Minibinder design against a Desulfovibrio helix-turn-helix transcriptional regulator

The binder covered a patch of short helices and connecting loops on a helix-turn-helix transcriptional regulator from Desulfovibrio. This surface mixed proline, tyrosine and other hydrophobic side chains with serines, an asparagine and several positive charges. Every structure and outcome here reflects how a predictive model saw the interface, and none came from an experiment.

Target sequence: MQEKDSLNWAMASVIYEARKAAGLTQVELADFSGLSKPYVSGLERGNINASVFALVRVAEVLKVSPAELMARVEREIAKGPAKPQKETGRPKG

Starting binder, 80 residues: DEDEEDDEEMILDMLDYMAEMFNKNGIEMSEEEYESMKELAKEDPKAAGTIFRKMLRENEDKLSFEQLEEMYGMLDFMEN

In silico complex, binder last:
Amino acid sequence: MQEKDSLNWAMASVIYEARKAAGLTQVELADFSGLSKPYVSGLERGNINASVFALVRVAEVLKVSPAELMARVEREIAKGPAKPQKETGRPKG
Amino acid sequence: DEDEEDDEEMILDMLDYMAEMFNKNGIEMSEEEYESMKELAKEDPKAAGTIFRKMLRENEDKLSFEQLEEMYGMLDFMEN
């Protein structure tokens, strides 16, 4: 449970930050990536496990490689606690 | 930017999307069936997700691979 929540949470944080940095709304990210808006919303809330297809499409739109996006996810998992820019409650252990 | 959604609102948006894609691709779901599914999802999203997953599996040939991946991801959330 916590492992799944940690991965989903880390992915959510990374996608949210990259989207904001690109200056896109969730609707714009969804439109440009060919994903639905509820799917993008679910990704950014940590509710959906991103498929490889979704990861690649999001990376293309956000102009980062899928490898770089995953590296950011790995770093987020290693941090553990919530990030200062976006705060969500999650267990540390 | 976009407002925060609660889980119920997000689940209902997912159902709206899936029903729209079903209708566009010739998978029939009447308005009455759809409304009943939304009411079920408010009380038991796992049960609603299971019903949609069965419909999706029975109609995979009518949907694109990308649509299937998205919908299965949504259903995984609803059922867990």

In the starting model, the binder's acidic N-terminal loop and first helix formed salt bridges with target Arg19, Lys20, Lys37 and Arg45. Helix 1 also lay against target Ser36, Pro38 and Arg45, while helix 4 met Leu35, Ser36, Pro38, Tyr39, Asn47 and Phe53. All swaps were in the binder, and each round was compared with the parent sequence, the best design up to that point.

Round 1. With E2I, M10F and M74Q, the design was predicted to bind worse. In the parent, Glu2 had formed a salt bridge with target Arg19, Met10 had rested against Arg45, and Met74 against Pro38 and Tyr39. The variant could not be placed reliably. Lost charge, a rigid ring or a polar group at a hydrophobic contact could each have contributed.

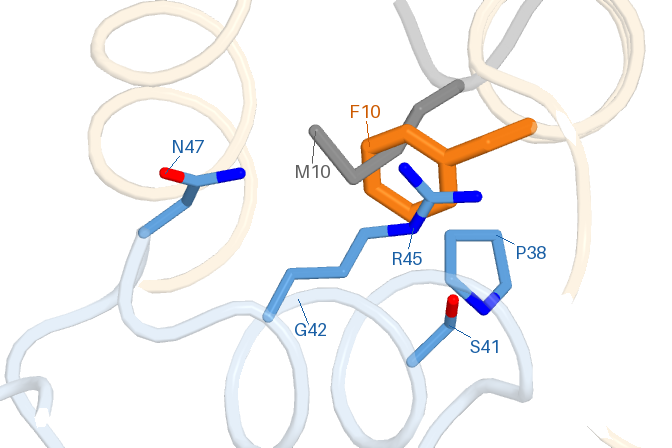
M10F near target Pro38, Arg45 and Asn47, with the old side chain in gray, the new one in orange and target residues in blue. Here and below, any dashes link polar atoms that lie close in one sampled model; the discussion ignores those that don't recur across predictions.

Round 2. E70Y scored below the parent. Glu70, in helix 4, had lain against target Leu35 and Tyr39 and hydrogen-bonded to the Ser36 backbone. With tyrosine the binding mode became uncertain, suggesting that a bulky ring could not reproduce this fit.

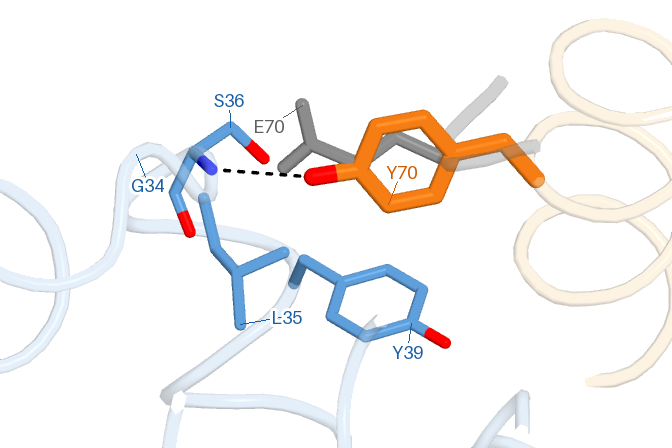
E70Y beside target Leu35, Ser36 and Tyr39.

Round 3. E70D and N80L together decreased predicted affinity, and no dependable pose emerged. Aspartate kept the charge of Glu70 but was one carbon shorter, so it may have fallen short of target Ser36. The binder's terminal Asn80 had made no consistent contact, although its swap could not be ruled out as a cause.

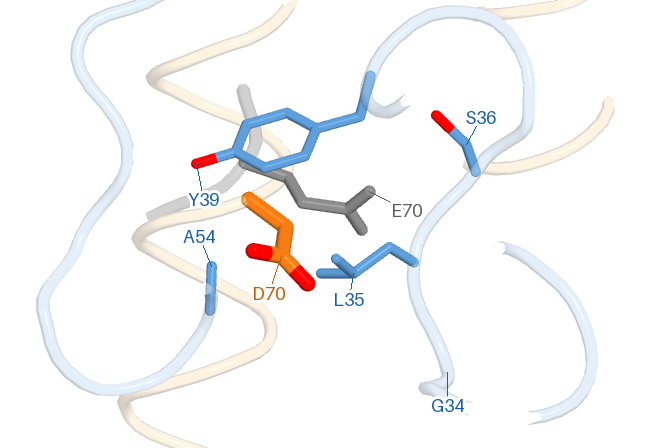
E70D with target Leu35, Ser36 and Tyr39.

Round 4. The combination D1Y, E2K, D13E and E70M was predicted to bind worse. It removed the acids that had paired with target Lys20 and Arg19, and methionine lacked the oxygen atoms with which Glu70 could bond to Ser36. Asp13 had only grazed target Pro38. With no trustworthy complex to inspect, the loss could not be assigned to one swap.

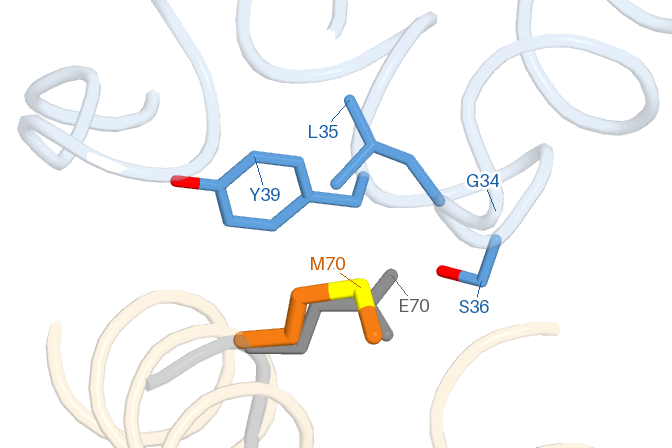
E70M next to target Leu35, Ser36 and Tyr39.

Round 5. Predicted affinity decreased with D6F and Y17E. Asp6, in the N-terminal loop, had been at the fringe of target Arg45, and Tyr17 in helix 1 had leaned on Ser36. The variant's position was unresolved. Trading that aromatic face for a carboxylate may have cost packing, though the new loop phenylalanine could also have mattered.

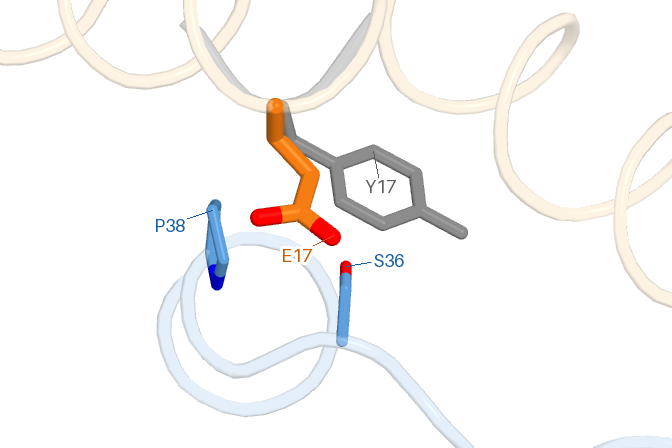
Y17E near target Ser36 and Pro38.

Round 6. A variant carrying D1N, E69K and M74F scored below the parent. Asp1 had paired with target Lys20, Glu69 had brushed Ser51 and Phe53, and Met74 had contacted Pro38 and Tyr39. No reliable arrangement was found. Both charge changes made the binder less negative against a partly basic surface, and phenylalanine may have fitted less easily than flexible methionine.

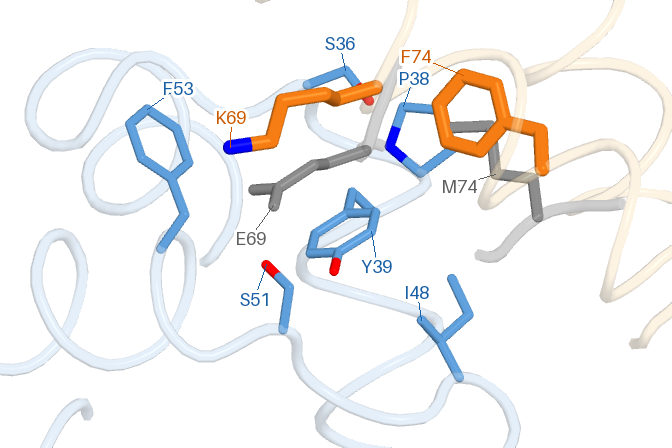
M74F and E69K with target Pro38, Tyr39, Ser51 and Phe53.

Round 7. With E5Q, M10L, Y17W and M74I, the design was predicted to bind better. Leu10 kept the contact with target Arg45 and added Pro38, whose nonpolar ring suits an aliphatic partner. Gln5 lost the salt bridge to Lys37 but retained hydrogen bonds to Ser41 and, through backbone, Arg45. Trp17 still rested on Ser36, while Ile74 left Pro38 and only skimmed Tyr39. The added packing at position 10 was a plausible benefit, but it was not isolated. All four swaps entered the parent sequence.

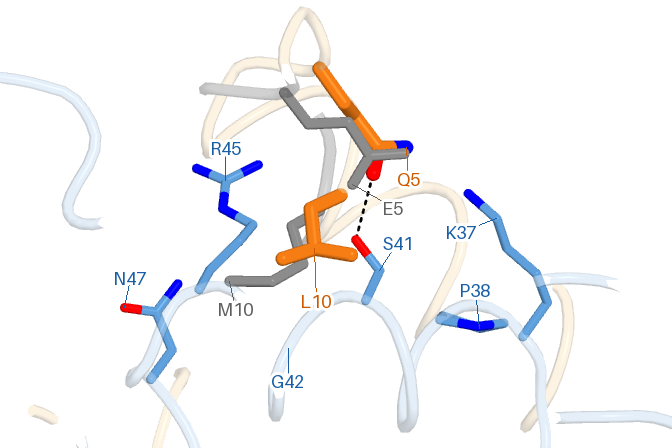
M10L and E5Q among target Lys37, Pro38, Ser41 and Arg45.

Round 8. E2S, L10F and G73K sharply decreased predicted affinity. In the parent, Glu2 had bridged target Arg19 and Lys20, Leu10 had sat against Pro38 and Arg45, and Gly73 in helix 4 had lain just within reach of Ile48. The variant had no convincing placement. Lost charge pairing or crowding by either larger side chain could have been responsible.

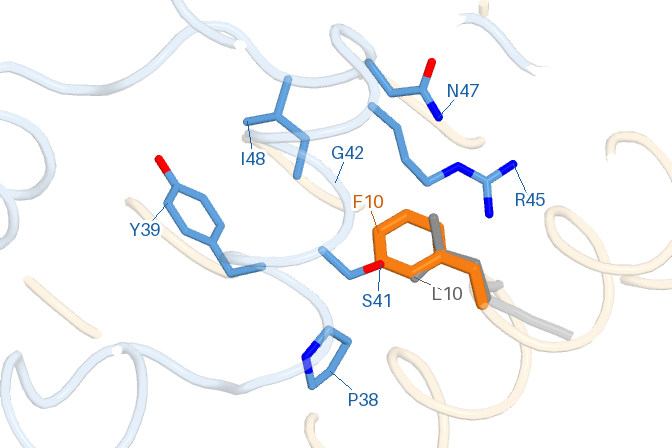
L10F near target Pro38, Gly42 and Arg45, with the variant overlaid on the earlier design's pose.

Round 9. M14E alone scored far below the parent. Met14 in helix 1 had pressed against target Pro38, and with glutamate the complex was no longer well defined. A carboxylate is costly to shield from water and proline offers it no hydrogen bond donor, which probably explained the drop.

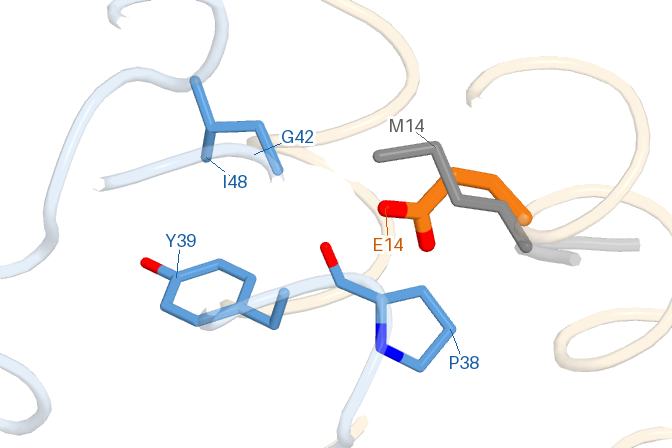
M14E facing target Pro38, Tyr39 and Ile48.

Round 10. The pair D6L and L10F was predicted to bind much worse, with no credible pose. Asp6 had made only marginal contact with target Arg45, whereas Leu10 had engaged both Arg45 and Pro38. Phenylalanine at position 10 had now appeared in three losing variants, hinting at a poor fit, though always alongside other swaps.

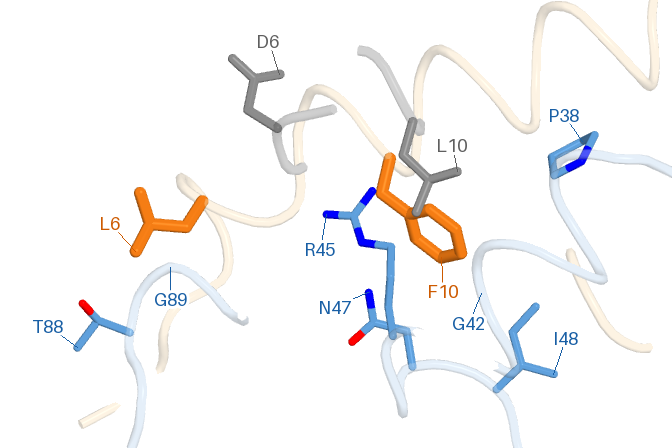
L10F and D6L around target Pro38, Arg45 and Asn47.

Round 11. Predicted affinity fell steeply with F77L. Phe77 in helix 4 had lain against target Asn47, and the leucine variant could not be positioned with confidence. Hydrophobicity alone was apparently insufficient, perhaps because a flat ring covers an amide better than a branched chain does.

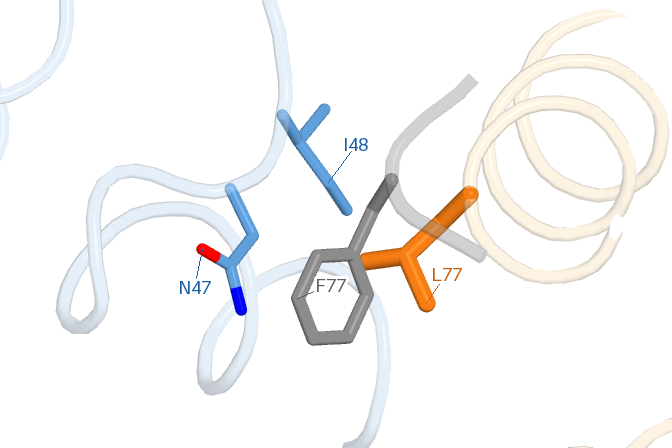
F77L beside target Asn47 and Ile48.

Round 12. E69I scored level with the parent. Glu69 had lightly touched target Ser51 and Phe53, while isoleucine made fuller contact with Phe53. That hydrophobic pairing brought no net predicted gain, suggesting a tolerant position, and Glu69 was kept.

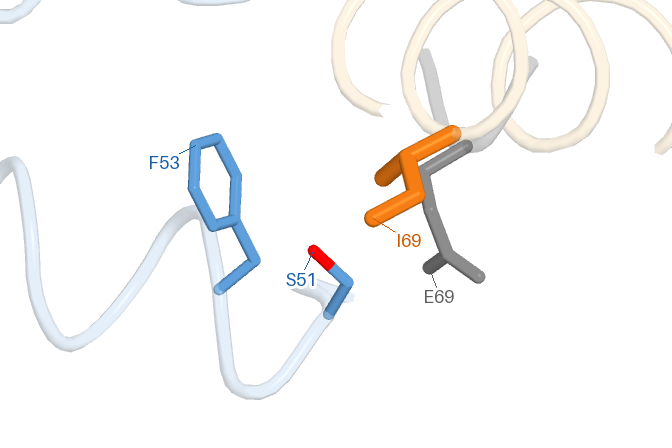
E69I near target Ser51 and Phe53.

Round 13. F77Q was predicted to bind much worse. Glutamine could in principle have hydrogen-bonded to target Asn47, but no reliable complex formed in the model. Both a nonpolar and a polar replacement had now lost heavily, pointing to the size and shape of the Phe77 ring.

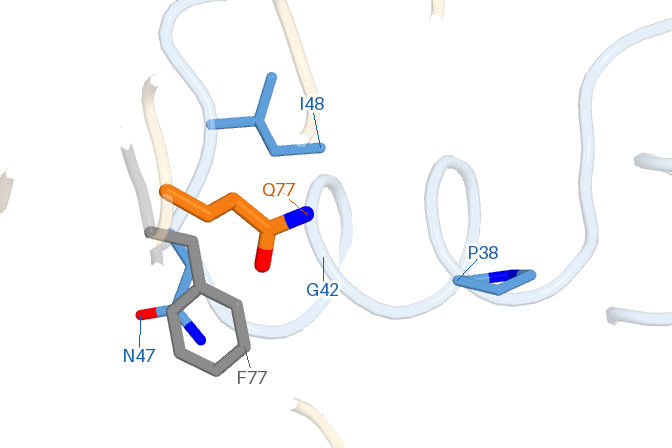
F77Q with target Asn47 and Ile48.

Round 14. E70Q increased predicted affinity. Gln70 preserved the contacts with target Leu35 and Tyr39 and the bond to the Ser36 backbone, and gained a second hydrogen bond to Ser36. An amide has the reach of glutamate but can donate as well as accept, and is easier to bury. That combination, missing from tyrosine, aspartate and methionine, probably suited the site. Gln70 was carried forward.

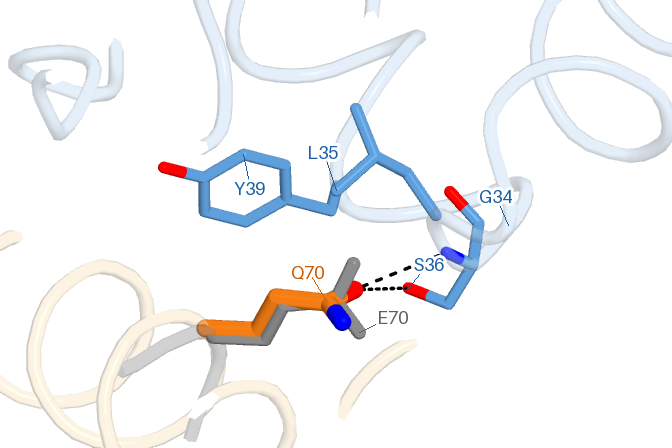
E70Q against target Leu35, Ser36 and Tyr39.

Round 15. Together, L10Y, E66L and F77D scored far below the parent. Tyr10 touched target Ser41, Gly42 and Arg45 but left Pro38. Leu66 in helix 4 exchanged a salt bridge with Arg57 for packing against Arg57 and Leu35. Asp77 stayed against Asn47 and added a hydrogen bond, while binder Met14 lost a contact with target Ile48. The new interactions seemingly did not repay those losses and the missing ring at position 77.

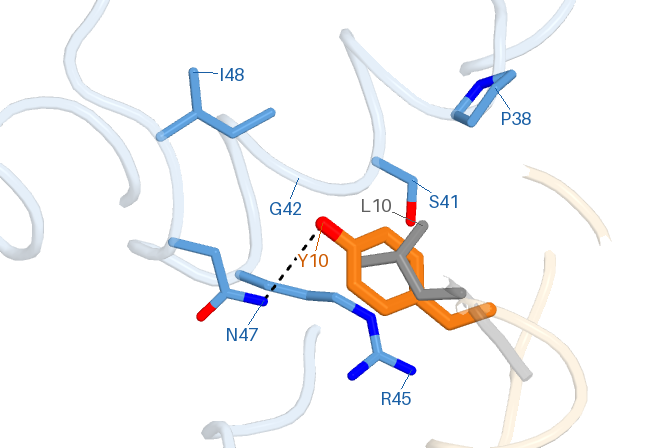
L10Y among target Pro38, Ser41, Gly42 and Arg45.

Round 16. With D6T and Y34N, the design was predicted to bind better. Thr6 stayed at the edge of target Arg45, as Asp6 had, and binder position 34 in helix 2 made no lasting target contact before or after. The contacts did not explain the gain. Both swaps joined the parent sequence.

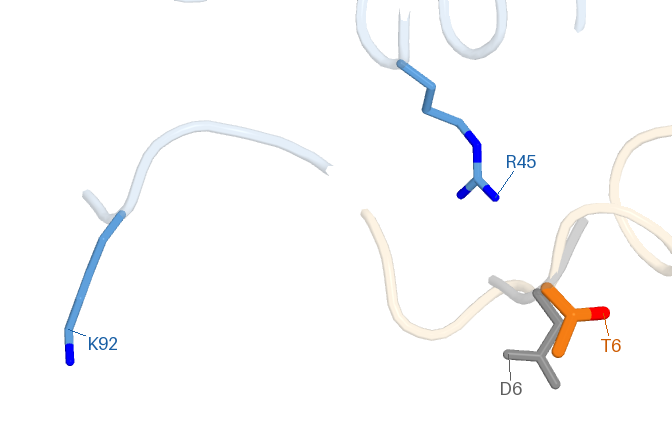
D6T near target Arg45 and Lys92.

Round 17. Predicted affinity increased with E2D, D7E and E66S. Position 2 shifted from faint contacts with target Arg19 and Gln26 to equally faint ones with Lys37, Arg45 and Arg90. Glu7 gave up the salt bridge to Arg45 and hydrogen bond to Asn47 that Asp7 had made. Ser66 remained against Phe53 but lost the Arg57 salt bridge, and binder Glu69 gained contact with target Ser51. Helix 4 may have settled more comfortably, but the contacts gave no clear reason for the improvement. All three swaps were kept.

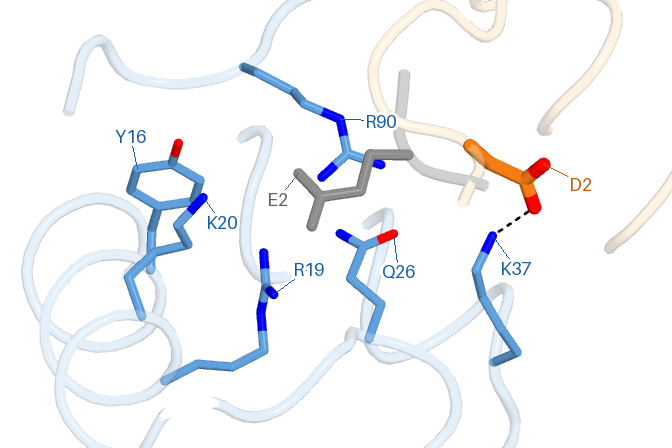
E2D with target Arg19, Gln26, Lys37 and Arg90.

Round 18. E4P, L10D and F77Y scored below the parent. Loop position 4 had no persistent target contact in either form. Asp10 gained a hydrogen bond to target Ser41 and a salt bridge to Arg45 but lost Pro38, and Tyr77 added a hydrogen bond while staying against Asn47. The extra polar bonds may have been worth less than the nonpolar cover on Pro38, though no swap was tested separately.

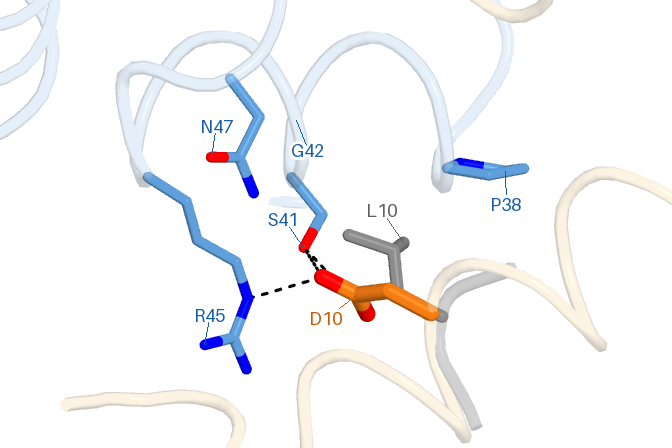
L10D beside target Pro38, Ser41 and Arg45.

The best design came from round 17. It had a confidently modelled interface and was predicted to bind far better than the start, carrying E2D, E5Q, D6T, D7E, M10L, Y17W, Y34N, E66S, E70Q and M74I.

Final binder: DDDEQTEEELILDMLDWMAEMFNKNGIEMSEEENESMKELAKEDPKAAGTIFRKMLRENEDKLSFSQLEQMYGILDFMEN

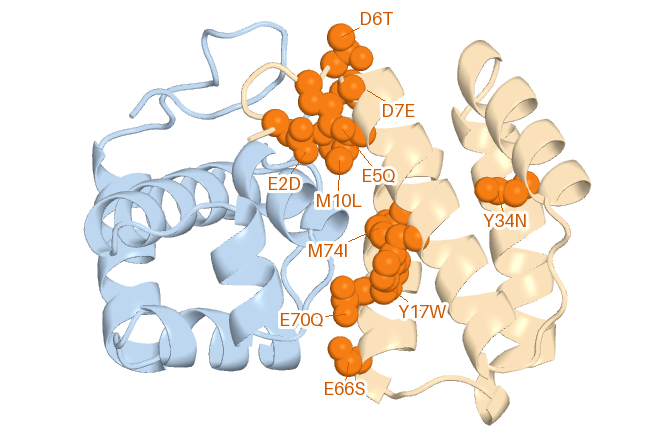
The final complex, with the target in pale blue, the binder in pale orange and side chains that differ from the start as orange spheres.

The predictions favored a binder that covered target Pro38 with hydrophobic side chains from helix 1: leucine at position 10, methionine at 14 and tryptophan at 17, the last also contacting Ser36. On helix 4, they favored glutamine at 70, lying against target Leu35 and Tyr39 while hydrogen-bonding to Ser36, and phenylalanine at 77 against Asn47. Single swaps supported positions 14, 70 and 77, whereas the evidence for 10 and 17 came from combinations.

Around this core, binder Phe65 and Ser66 met target Phe53, Glu69 bonded to Ser51, Gln5 made a backbone hydrogen bond with Arg45, and Asp3 paired with Arg90. Individual salt bridges appeared negotiable, since several disappeared as predicted affinity rose. The predictions argued against an acid at binder position 14, tyrosine at 70 and loss of the ring at 77. Less firmly, they disfavored aromatic or acidic residues at 10, and aspartate or methionine at 70. On this surface, an added polar bond looked most useful when the packing around it was preserved.